Interviewer: A glutamate on one of the target's helices sits among the heavy-chain loops of an antibody Fv. The target is an HPt domain-containing protein from unclassified Oleiphilus, possibly just one domain of it.

The target sequence is: MSDQTSESQCIDMDKLTETFMNNMDIVKQVLSSFKGSFVTFEEEFLNAQQQGDTELMSRLAHGLKGSAGNIRASSLSAKAADLQHKIDLGEAPGLLAEEVISGLAALICEIDAVTTG

The starting Fv is: VH: EVQLQESGPSLVKPSQTLSLTCSVTGDSRLYSVWSWIRKFPGNKLEYMGYIDNAGNTAYHPSLKSRISITRDTSKNQYYLQLNSVTTEDTATYYCARSSSDYWGQGTSVTVSS VL: DIVLTQSPATLSVTPGDSVSLSCRASQSVSDRLHWYQQKSHESPRLLIKYASTLESGIPSRFSGSGSGTDFTLSINSVETEDFGMYFCQQSDDDIITFGGGTKLEIK

Structure prediction before any mutation:
């Protein structure tokens, strides 16, 4: 808990824990469910881009935006929203996609630390 | 860990094409964006452009008519071509992952008669 | 192009001093402002990403702050290895730009 107030925290653990009335078993279940849903995001996004499926790219970014927000990963949620907006304008995802994918990887690492500890 | 290495000529004559290669090893990401950056004498940095996994590129407007960034994903290599060089193109050229956490060592290129 | 203006151009200090380097953007870049260090004959090294996130392996004496147009890199108690060039870089636009740099040198 104390390390969460320093630097490089992806999740506002205080808000998330508060949302679930300090039930850490439920918090861990929610975080594990998020990981299960998004561990394949990078592969799915790359495949969608290679196929030119901009609608799927937008839906993937939208799903990440919502789910990251639900687990109080607000920075990643905001970056996913920016990515979705760029895609919806018909622009290549470029640097925003790498930003989102990198942020998601960091978030999943943080989830692993919380859920296996 | 991720390593990037630039290779190519250190001396190019004016009006020729500068061709550089970036070789990447150790990257476990499926989605990466690769950039070329150069540092002029006098310590000025210029971002030249990038290429993504689908082959989409973006180039600095001042270079757009002369630059081409390409890739061979089977070799994990990324290429810079800069046409019609002048002495103003003398610089140290770097490749980098676009999240900018990994840079190559840089290669010094002089454009001179 | 988004112009990044760094100040001061040169900062002369004694080891142990604490310093702040400024980067001002010509338009908002939200938190997409990053700080690099480049020592003589070395490649640039990422220090701070997204205005305030310390890159792994970077000493905690480095910190970043700001959002929008005004950003600061702070070094608490400068060490001899910290002398060199410092650049800010924005990634809010597909056309990435760098600031002109601040040279941190020994007094």
């Amino acid at each position: 808990m104390s390390d969460q107030t320093s630097e490089s925290q992806c999740i506002d653990m205080d808000k998330l824990t508060e949302t679930f009335m300090n039930n850490m078993d439920i918090v861990k279940q929610v975080l594990s469910s998020f990981k299960g849903s998004f561990v394949t995001f990078e592969e799915e996004f790359l495949n969608a881009q290679q196929q030119g499926d901009t609608e799927l790219m937008s839906r993937l970014a939208h799903g990440l935006k919502g789910s990251a927000g639900n687990i109080r990963a607000s920075s990643l949620s905001a970056k996913a929203a920016d990515l979705q907006h760029k895609i919806d304008l018909g622009e290549a995802p470029g640097l925003l996609a790498e930003e989102v994918i990198s942020g998601l990887a960091a978030l999943i690492c943080e989830i692993d630390a919380v859920t296996t500890g | 860990e991720v390593q990037l290495q630039e290779s190519g000529p250190s001396l190019v004559k004016p009006s020729q094409t500068l061709s550089l290669t970036c070789s990447v090893t150790g990257d476990s990401r499926l989605y990466s964006v690769w950039s070329w950056i150069r540092k002029f004498p006098g310590n000025k940095l210029e971002y030249m452009g990038y290429i993504d996994n689908a082959g989409n590129t973006a180039y600095h407007p001042s270079l757009k008519s002369r630059i081409s960034i390409t890739r061979d994903t089977s070799k994990n290599q990324y290429y810079l071509q800069l046409n019609s060089v002048t002495t103003e193109d003398t610089a140290t050229y770097y490749c980098a992952r676009s999240s900018s956490d990994y840079w190559g060592q840089g290669t010094s290129v002089t454009v001179s008669s | 192009d988004i112009v990044l203006t760094q100040s001061p151009a040169t900062l002369s200090v004694t080891p142990g001093d604490s310093v702040s380097l400024s980067c001002r953007a010509s338009q908002s870049v939200s938190d997409r402002l990053h700080w690099y260090q480049q020592k003589s004959h070395e490649s640039p090294r990422l220090l701070i990403k997204y205005a305030s996130t310390l890159e792994s392996g970077i000493p905690s004496r480095f910190s970043g702050s700001g959002s929008g147009t005004d950003f600061t890199l702070s070094i608490n108690s400068v060490e001899t290895e910290d002398f060199g060039m410092y650049f800010c870089q924005q990634s809010d636009d597909d056309i990435i730009t760098f600031g002109g740099g601040t040279k941190l040198e020994i007094k």

How do they meet?

Designer: That glutamate is Glu98. Target residues carry no prefix, while H: and L: mark the binder's heavy and light chains, numbered sequentially rather than by an antibody scheme. The heavy chain covers Glu98, Glu42, Leu46 and Leu95, and the light chain faces the charges of Lys79, Asp82, Lys86 and Glu99. Every structure and binding outcome here is computed, and none is measured. Each variant is compared with the template, the best design so far.

Interviewer: H:Arg29, in CDR-H1, forms a salt bridge with Glu98 and a hydrogen bond to Ser102. What does H:R29K do?

Designer: It is predicted to bind about equally well, so the template stays. Lysine keeps the Ser102 bond but misses the salt bridge, and L:Tyr50 loses its Lys79 packing and its hydrogen bond to Glu99. Those contacts seem dispensable in this setting.

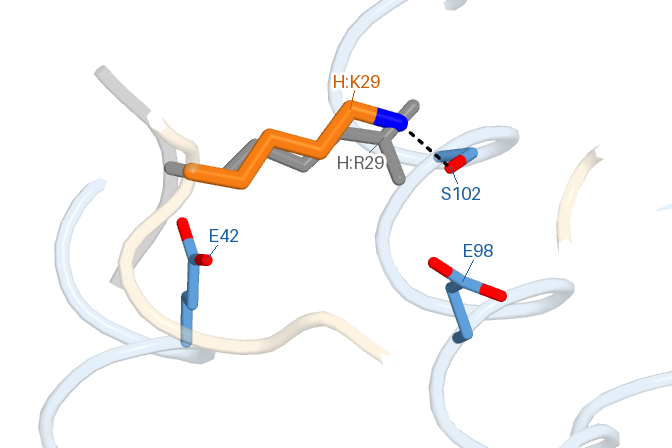
H:R29K, with the old side chain in gray, the new one in orange, and target residues Glu42, Glu98 and Ser102 in blue. Throughout, dashed lines are the polar contacts of just the one model drawn; the text follows the consensus of the predictions, so the two can differ.

Interviewer: L:Tyr50, in CDR-L2, lies against Lys79 and Glu99 and hydrogen-bonds to the latter. How does L:Y50N fare?

Designer: The modelled interface deteriorates. Asparagine only grazes those residues, L:Arg32 stops packing against Glu99, and H:Arg29 loses its Ser102 bond. A short amide probably cannot fill the space the ring occupies.

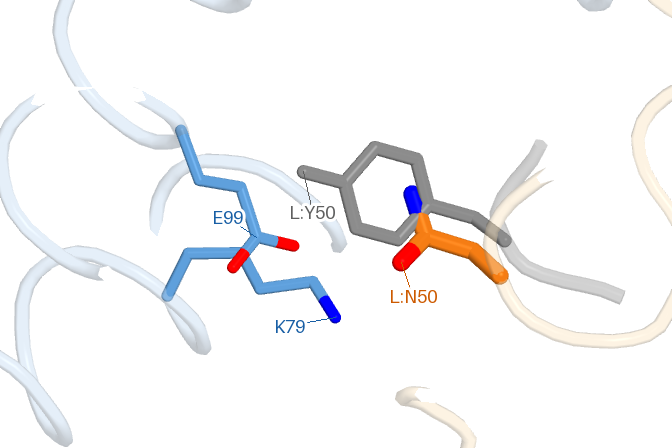
L:Y50N beside the target's Lys79 and Glu99.

Interviewer: H:Tyr50, in CDR-H2, rests on Gly94 and Leu95. What about H:Y50I?

Designer: Expected affinity hardly changes, and tyrosine stays. Isoleucine touches only Leu95, whose backbone gains a hydrogen bond from L:Asp94, while L:Tyr50 again loses its Lys79 packing and Glu99 bond. An aliphatic side chain appears adequate for covering this leucine.

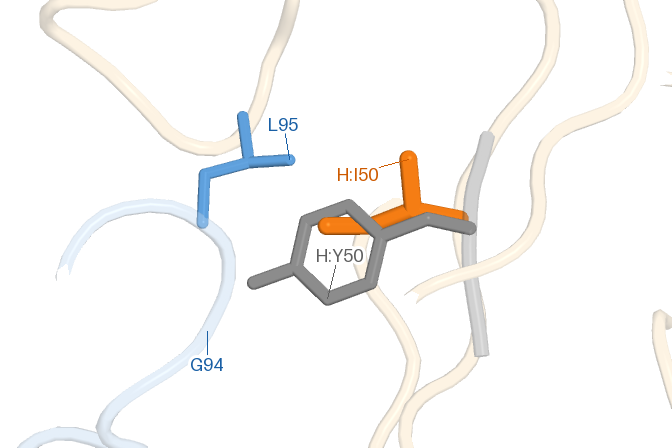
H:Y50I with the target's Gly94 and Leu95.

Interviewer: H:Arg97, in CDR-H3, only brushes Glu98. What happens with H:R97N?

Designer: This variant is predicted to bind far worse. It cannot be placed reliably on the target, so there are no new contacts to interpret. The arginine may support the loop's shape or offset the nearby negative charge.

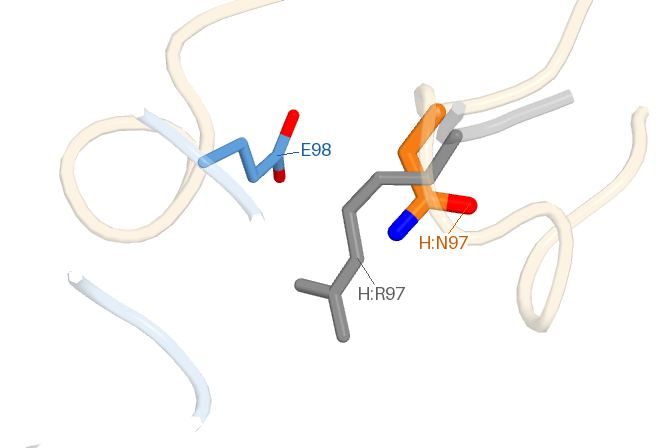
H:R97N near the target's Glu98.

Interviewer: In CDR-L1, L:Asp31 makes a salt bridge with Lys79. And L:D31N?

Designer: That swap is computed to be unfavorable. Asparagine finds no lasting contact, and the bond from H:Arg29 to Ser102 also goes. Since the side chain's size is nearly unchanged, its charge is probably what matters.

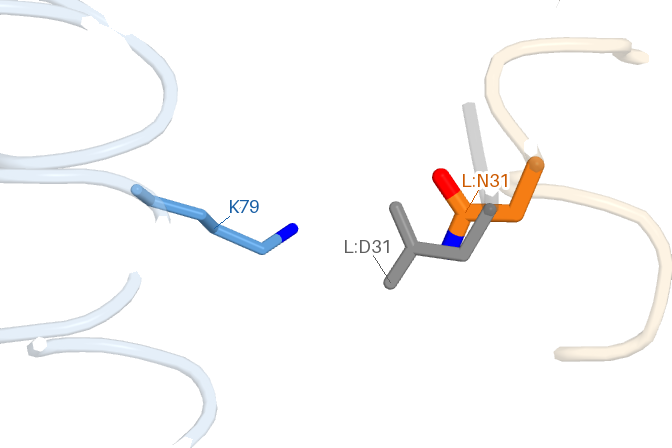
L:D31N with the target's Lys79.

Interviewer: L:Ser91, in CDR-L3, has no consistent contact with the target. What comes of L:S91T?

Designer: It is predicted to bind better and becomes the template. Threonine makes no consistent contact either, so the contacts don't explain the gain. Its branched side chain might steady the loop.

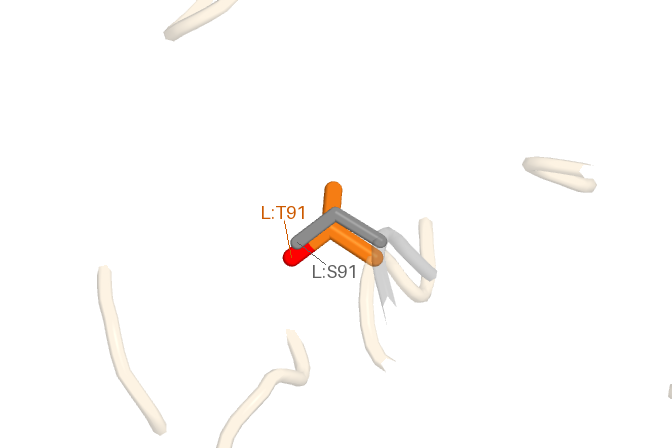
L:S91T, with no target residue close enough to draw.

Interviewer: In this template, H:Ser98 of CDR-H3 hydrogen-bonds to the target's Glu98. How does H:S98D compare?

Designer: It is predicted to destabilize the complex severely. The aspartate presses against Glu98, and H:Tyr31 loses contact with Phe45. Replacing a hydrogen-bond donor with a carboxylate most likely turns attraction into repulsion.

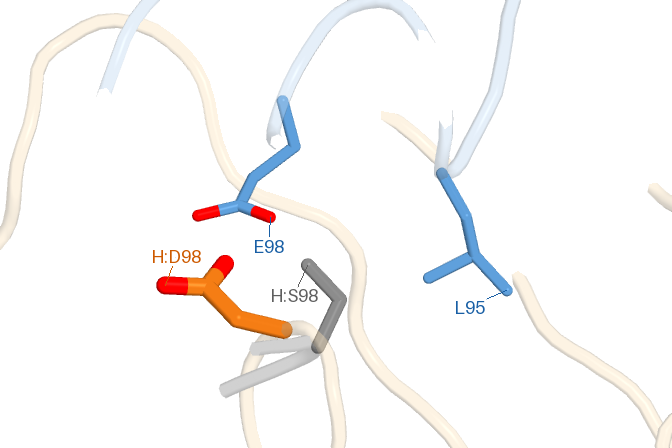
H:S98D beside the target's Leu95 and Glu98.

Interviewer: H:R29Y replaces the arginine paired with Glu98. What is the result?

Designer: The swap is computed to be roughly neutral and is not kept. Tyrosine gives up the salt bridge and settles against Leu46, while H:Leu30 leaves Glu43. The new hydrophobic contact may make up for what is lost.

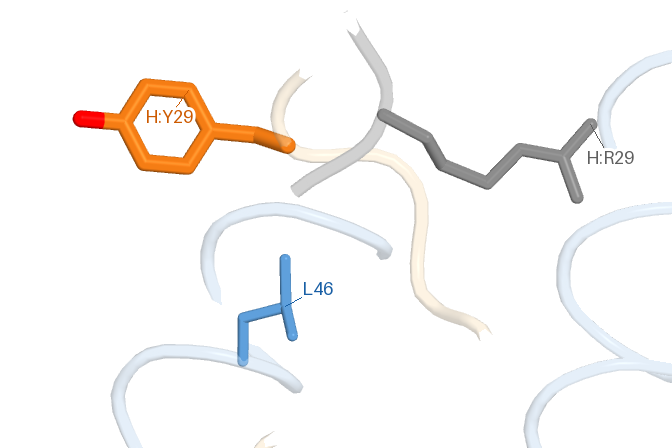
H:R29Y near the target's Leu46, with the old binder laid onto the new pose.

Interviewer: L:Y50T/D92Y changes both the tyrosine against Lys79 and Glu99 and a CDR-L3 aspartate with no stable target contact. How does the pair do?

Designer: Together they are expected to reduce affinity. L:Thr50 hydrogen-bonds to Lys79 but leaves Glu99, and L:Tyr92 finds no regular partner. L:Asp31 trades its Lys79 salt bridge for a hydrogen bond to Ser75, and L:Thr91 gains one to Glu99. Losing the ring and the bridge could both hurt, but this variant cannot separate the swaps.

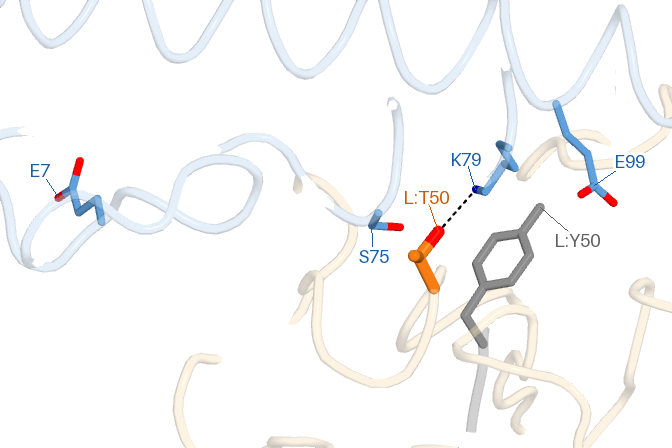
L:Y50T among the target's Glu7, Ser75, Lys79 and Glu99.

Interviewer: H:Val33, in CDR-H1, now touches Gly94 and Glu98, and H:Asn53, in CDR-H2, touches Leu46. What about H:V33I/N53V?

Designer: The modelled interface improves, and both swaps enter the template. H:Ile33 lies against Leu95 and Glu98, H:Val53 meets Leu46, and H:Tyr31 now reaches Leu46 too. More nonpolar surface plausibly suits these leucines, though neither swap can take the credit alone.

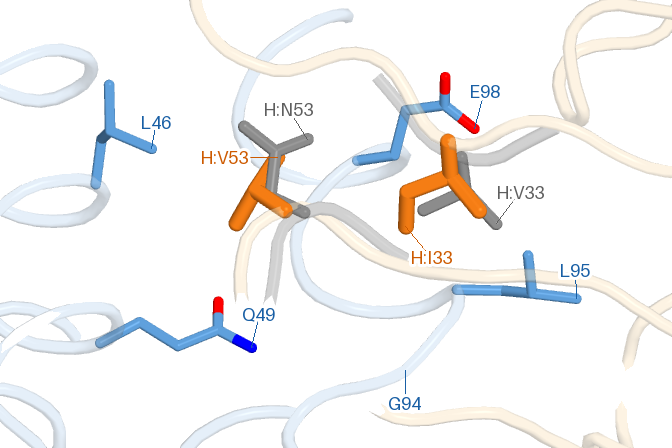
H:V33I/N53V with the target's Leu46, Gln49, Gly94, Leu95 and Glu98.

Interviewer: L:Asp92 still has no persistent contact with the target. What does L:D92Y do by itself?

Designer: It is predicted to bind worse. Tyrosine makes no persistent contact either, and the salt bridge between L:Asp31 and Lys79 disappears. The effect looks indirect, perhaps passing through the arrangement of the light-chain loops.

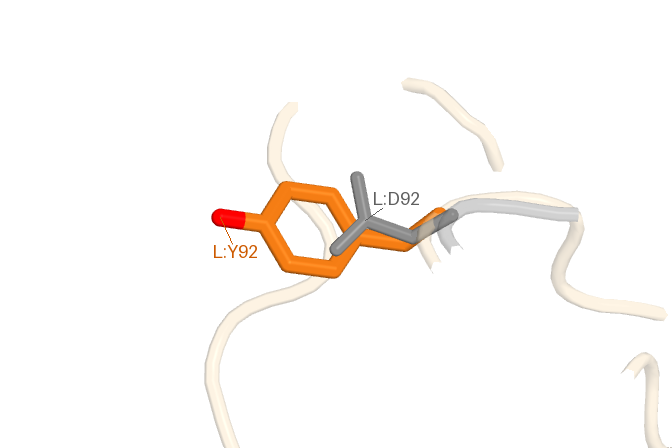
L:D92Y, with no target residue within drawing range.

Interviewer: H:Tyr31, in CDR-H1, nestles among Glu42, Phe45, Leu46, Gln49, Ala97, Glu98 and Ile101, with a backbone hydrogen bond to Glu42 and a further bond to Gln49. H:Ile33 touches Leu95 and Glu98. How does H:Y31F/I33V turn out?

Designer: The combination is computed to be unfavorable. Phenylalanine keeps most contacts but loses Phe45 and, lacking a hydroxyl, the Gln49 bond. Valine keeps its neighbors and adds a backbone hydrogen bond to Glu98. The missing hydroxyl, the smaller residue at H:33, or both could be responsible.

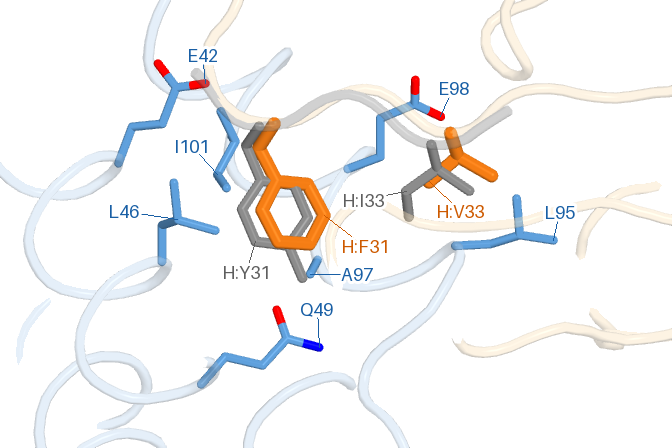
H:Y31F/I33V amid the target's Glu42, Leu46, Gln49, Leu95, Ala97, Glu98 and Ile101.

Interviewer: In the current template, H:Arg29 pairs with Glu98 and bonds to Ser102. What does H:R29K do here?

Designer: Here it is expected to enhance affinity, and it joins the template. Lysine keeps both interactions and also packs against Glu98. H:Asp52 exchanges its Gln49 bond for contact with Gly94, while H:Ile33 leaves Glu98 and H:Tyr50 leaves Gly94. The same swap is neutral in the starting design, so the intervening changes may let lysine sit more snugly.

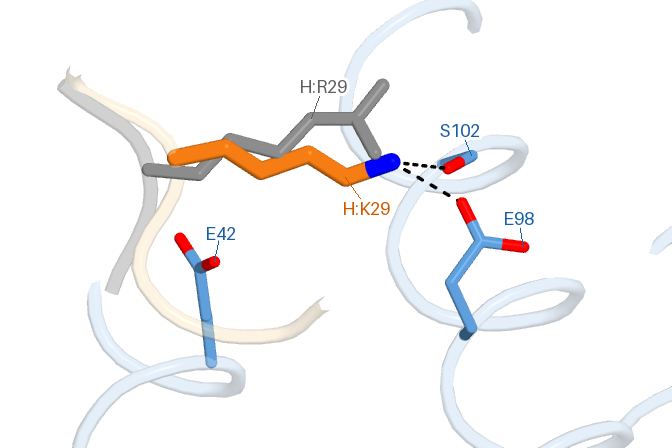
H:R29K alongside the target's Glu42, Glu98 and Ser102.

Interviewer: H:Ser99, in CDR-H3, just skims Leu95 and Glu98. What follows from H:S99D?

Designer: The modelled interface deteriorates sharply. Aspartate makes a backbone hydrogen bond to Glu98 and a bond to Ser102, and H:Leu30 and H:Ile33 gain contacts. But its charge sits against Glu98, while H:Ser98 loses its packing there and H:Asp52 leaves Gly94. As with H:S98D, repulsion is the likely cause, apparently outweighing the added bonds.

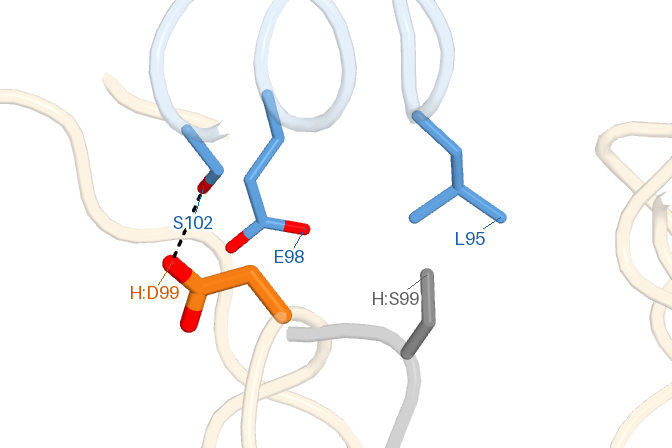
H:S99D with the target's Leu95, Glu98 and Ser102.

Interviewer: L:Arg32, in CDR-L1, forms salt bridges with Asp82 and Glu99 and lies along the latter. And L:R32K?

Designer: That is expected to reduce affinity greatly. Lysine makes neither bridge and has only glancing contact with Leu96 and Glu99. Contacts also shift around Gln49, Gly94, Leu95 and Glu98. Arginine's broad guanidinium group can probably span both acids in a way that lysine's single amine cannot.

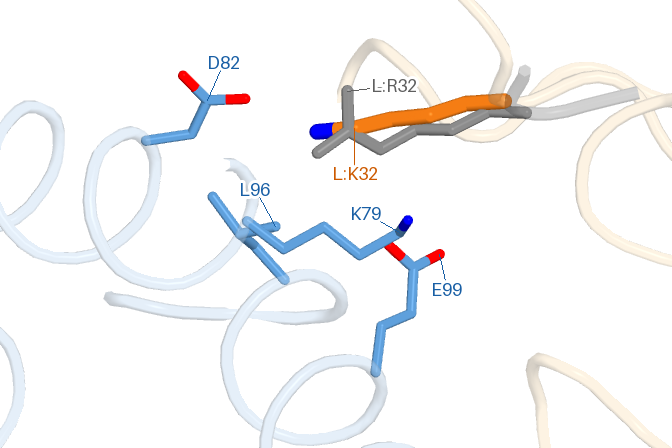
L:R32K among the target's Lys79, Asp82, Leu96 and Glu99.

Interviewer: H:Ile33 now rests on Leu95 alone. What about H:I33V as a single swap?

Designer: It is predicted to destabilize the complex. Valine keeps Leu95 and adds packing and a backbone hydrogen bond with Glu98, but H:Ser98 loses its hold on that glutamate, among other shifts. Isoleucine's extra bulk may position the neighboring loops better. This swap could also account for the H:Y31F/I33V result, so the value of the tyrosine hydroxyl remains open.

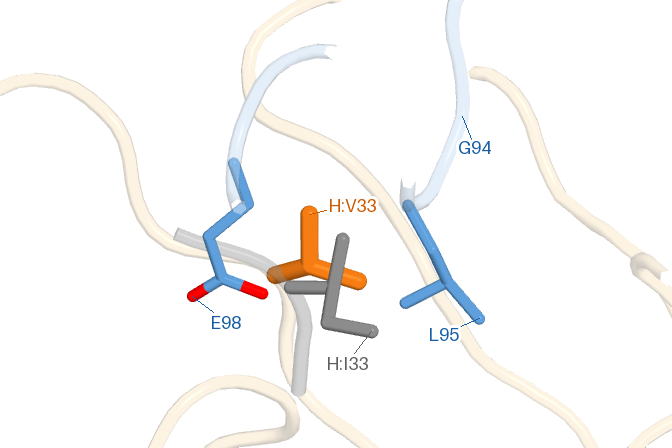
H:I33V beside the target's Gly94, Leu95 and Glu98.

Interviewer: With H:Lys29 in place, L:Asp92 still lacks a regular target partner. How does L:D92Y fare on this template?

Designer: It is computed to be strongly unfavorable. Tyrosine again has no settled contact, H:Asp52 moves from Gly94 to Gln49, and L:Thr91 meets Leu95. The Lys79 salt bridge survives this time, so its loss cannot be the general explanation. The contacts leave this penalty unexplained.

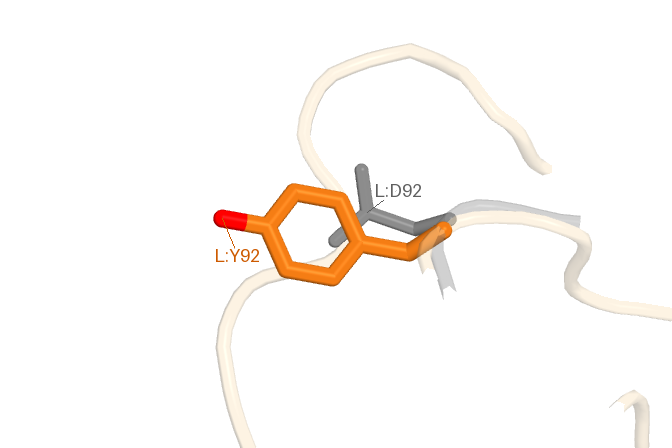
L:D92Y, with no target residue near enough to show.

Interviewer: L:Leu54, in CDR-L2, makes no sustained contact with the target. What does L:L54P do?

Designer: Predicted binding is essentially unchanged, so leucine stays. Proline doesn't engage the target either, and the loop seems to tolerate its restricted backbone.

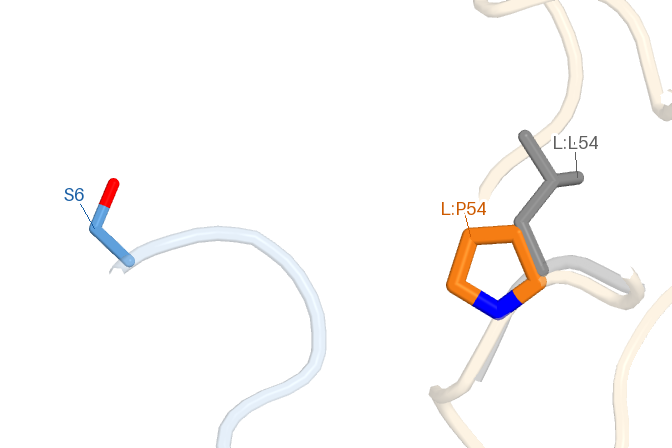
L:L54P with the target's Ser6.

Interviewer: Which design comes out best overall?

Designer: The one carrying H:R29K/V33I/N53V and L:S91T. It is predicted to bind far better than the starting Fv, and its interface is modelled with confidence.

Its sequence is: VH: EVQLQESGPSLVKPSQTLSLTCSVTGDSKLYSIWSWIRKFPGNKLEYMGYIDVAGNTAYHPSLKSRISITRDTSKNQYYLQLNSVTTEDTATYYCARSSSDYWGQGTSVTVSS VL: DIVLTQSPATLSVTPGDSVSLSCRASQSVSDRLHWYQQKSHESPRLLIKYASTLESGIPSRFSGSGSGTDFTLSINSVETEDFGMYFCQQTDDDIITFGGGTKLEIK

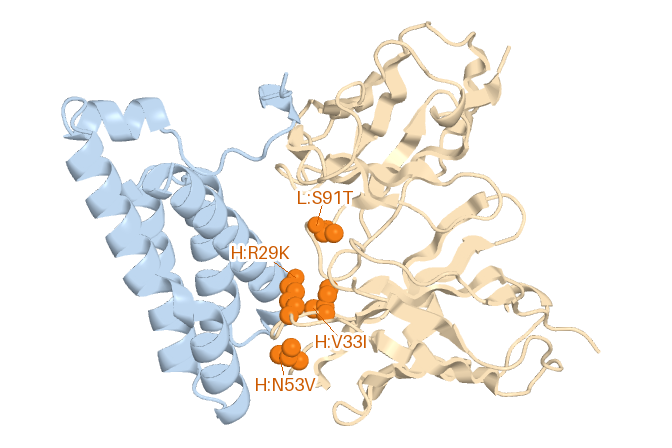
The whole final complex, with the target in pale blue, the binder in pale orange, and side chains that differ from the start as orange spheres.

Interviewer: What does this target want from a binder?

Designer: Around Glu98, the predictions favor hydrogen-bond donors and positive charge: serines at H:98 and H:99, arginine at H:97, and lysine at H:29, although that position is tolerant and lysine's advantage depends on its surroundings. They favor nonpolar cover for the leucines, with H:Ile33 on Leu95 and H:Val53 on Leu46, the valine being supported only as part of a pair. H:Tyr31 supplies a ring between the helices, and H:50 accepts tyrosine or isoleucine.

On the light chain, they favor arginine at L:32 to span Asp82 and Glu99, aspartate at L:31 for Lys79, and tyrosine at L:50 against Glu99. L:Asp94 pairs with Lys86, though no variant tests it. L:Thr91 and L:Asp92 are preferred despite making no steady contact.

The predictions argue against acids at H:98 or H:99, smaller side chains at H:33, H:97 or L:50, and tyrosine at L:92. They also disfavor lysine at L:32, where the side chain's shape appears to matter along with its charge.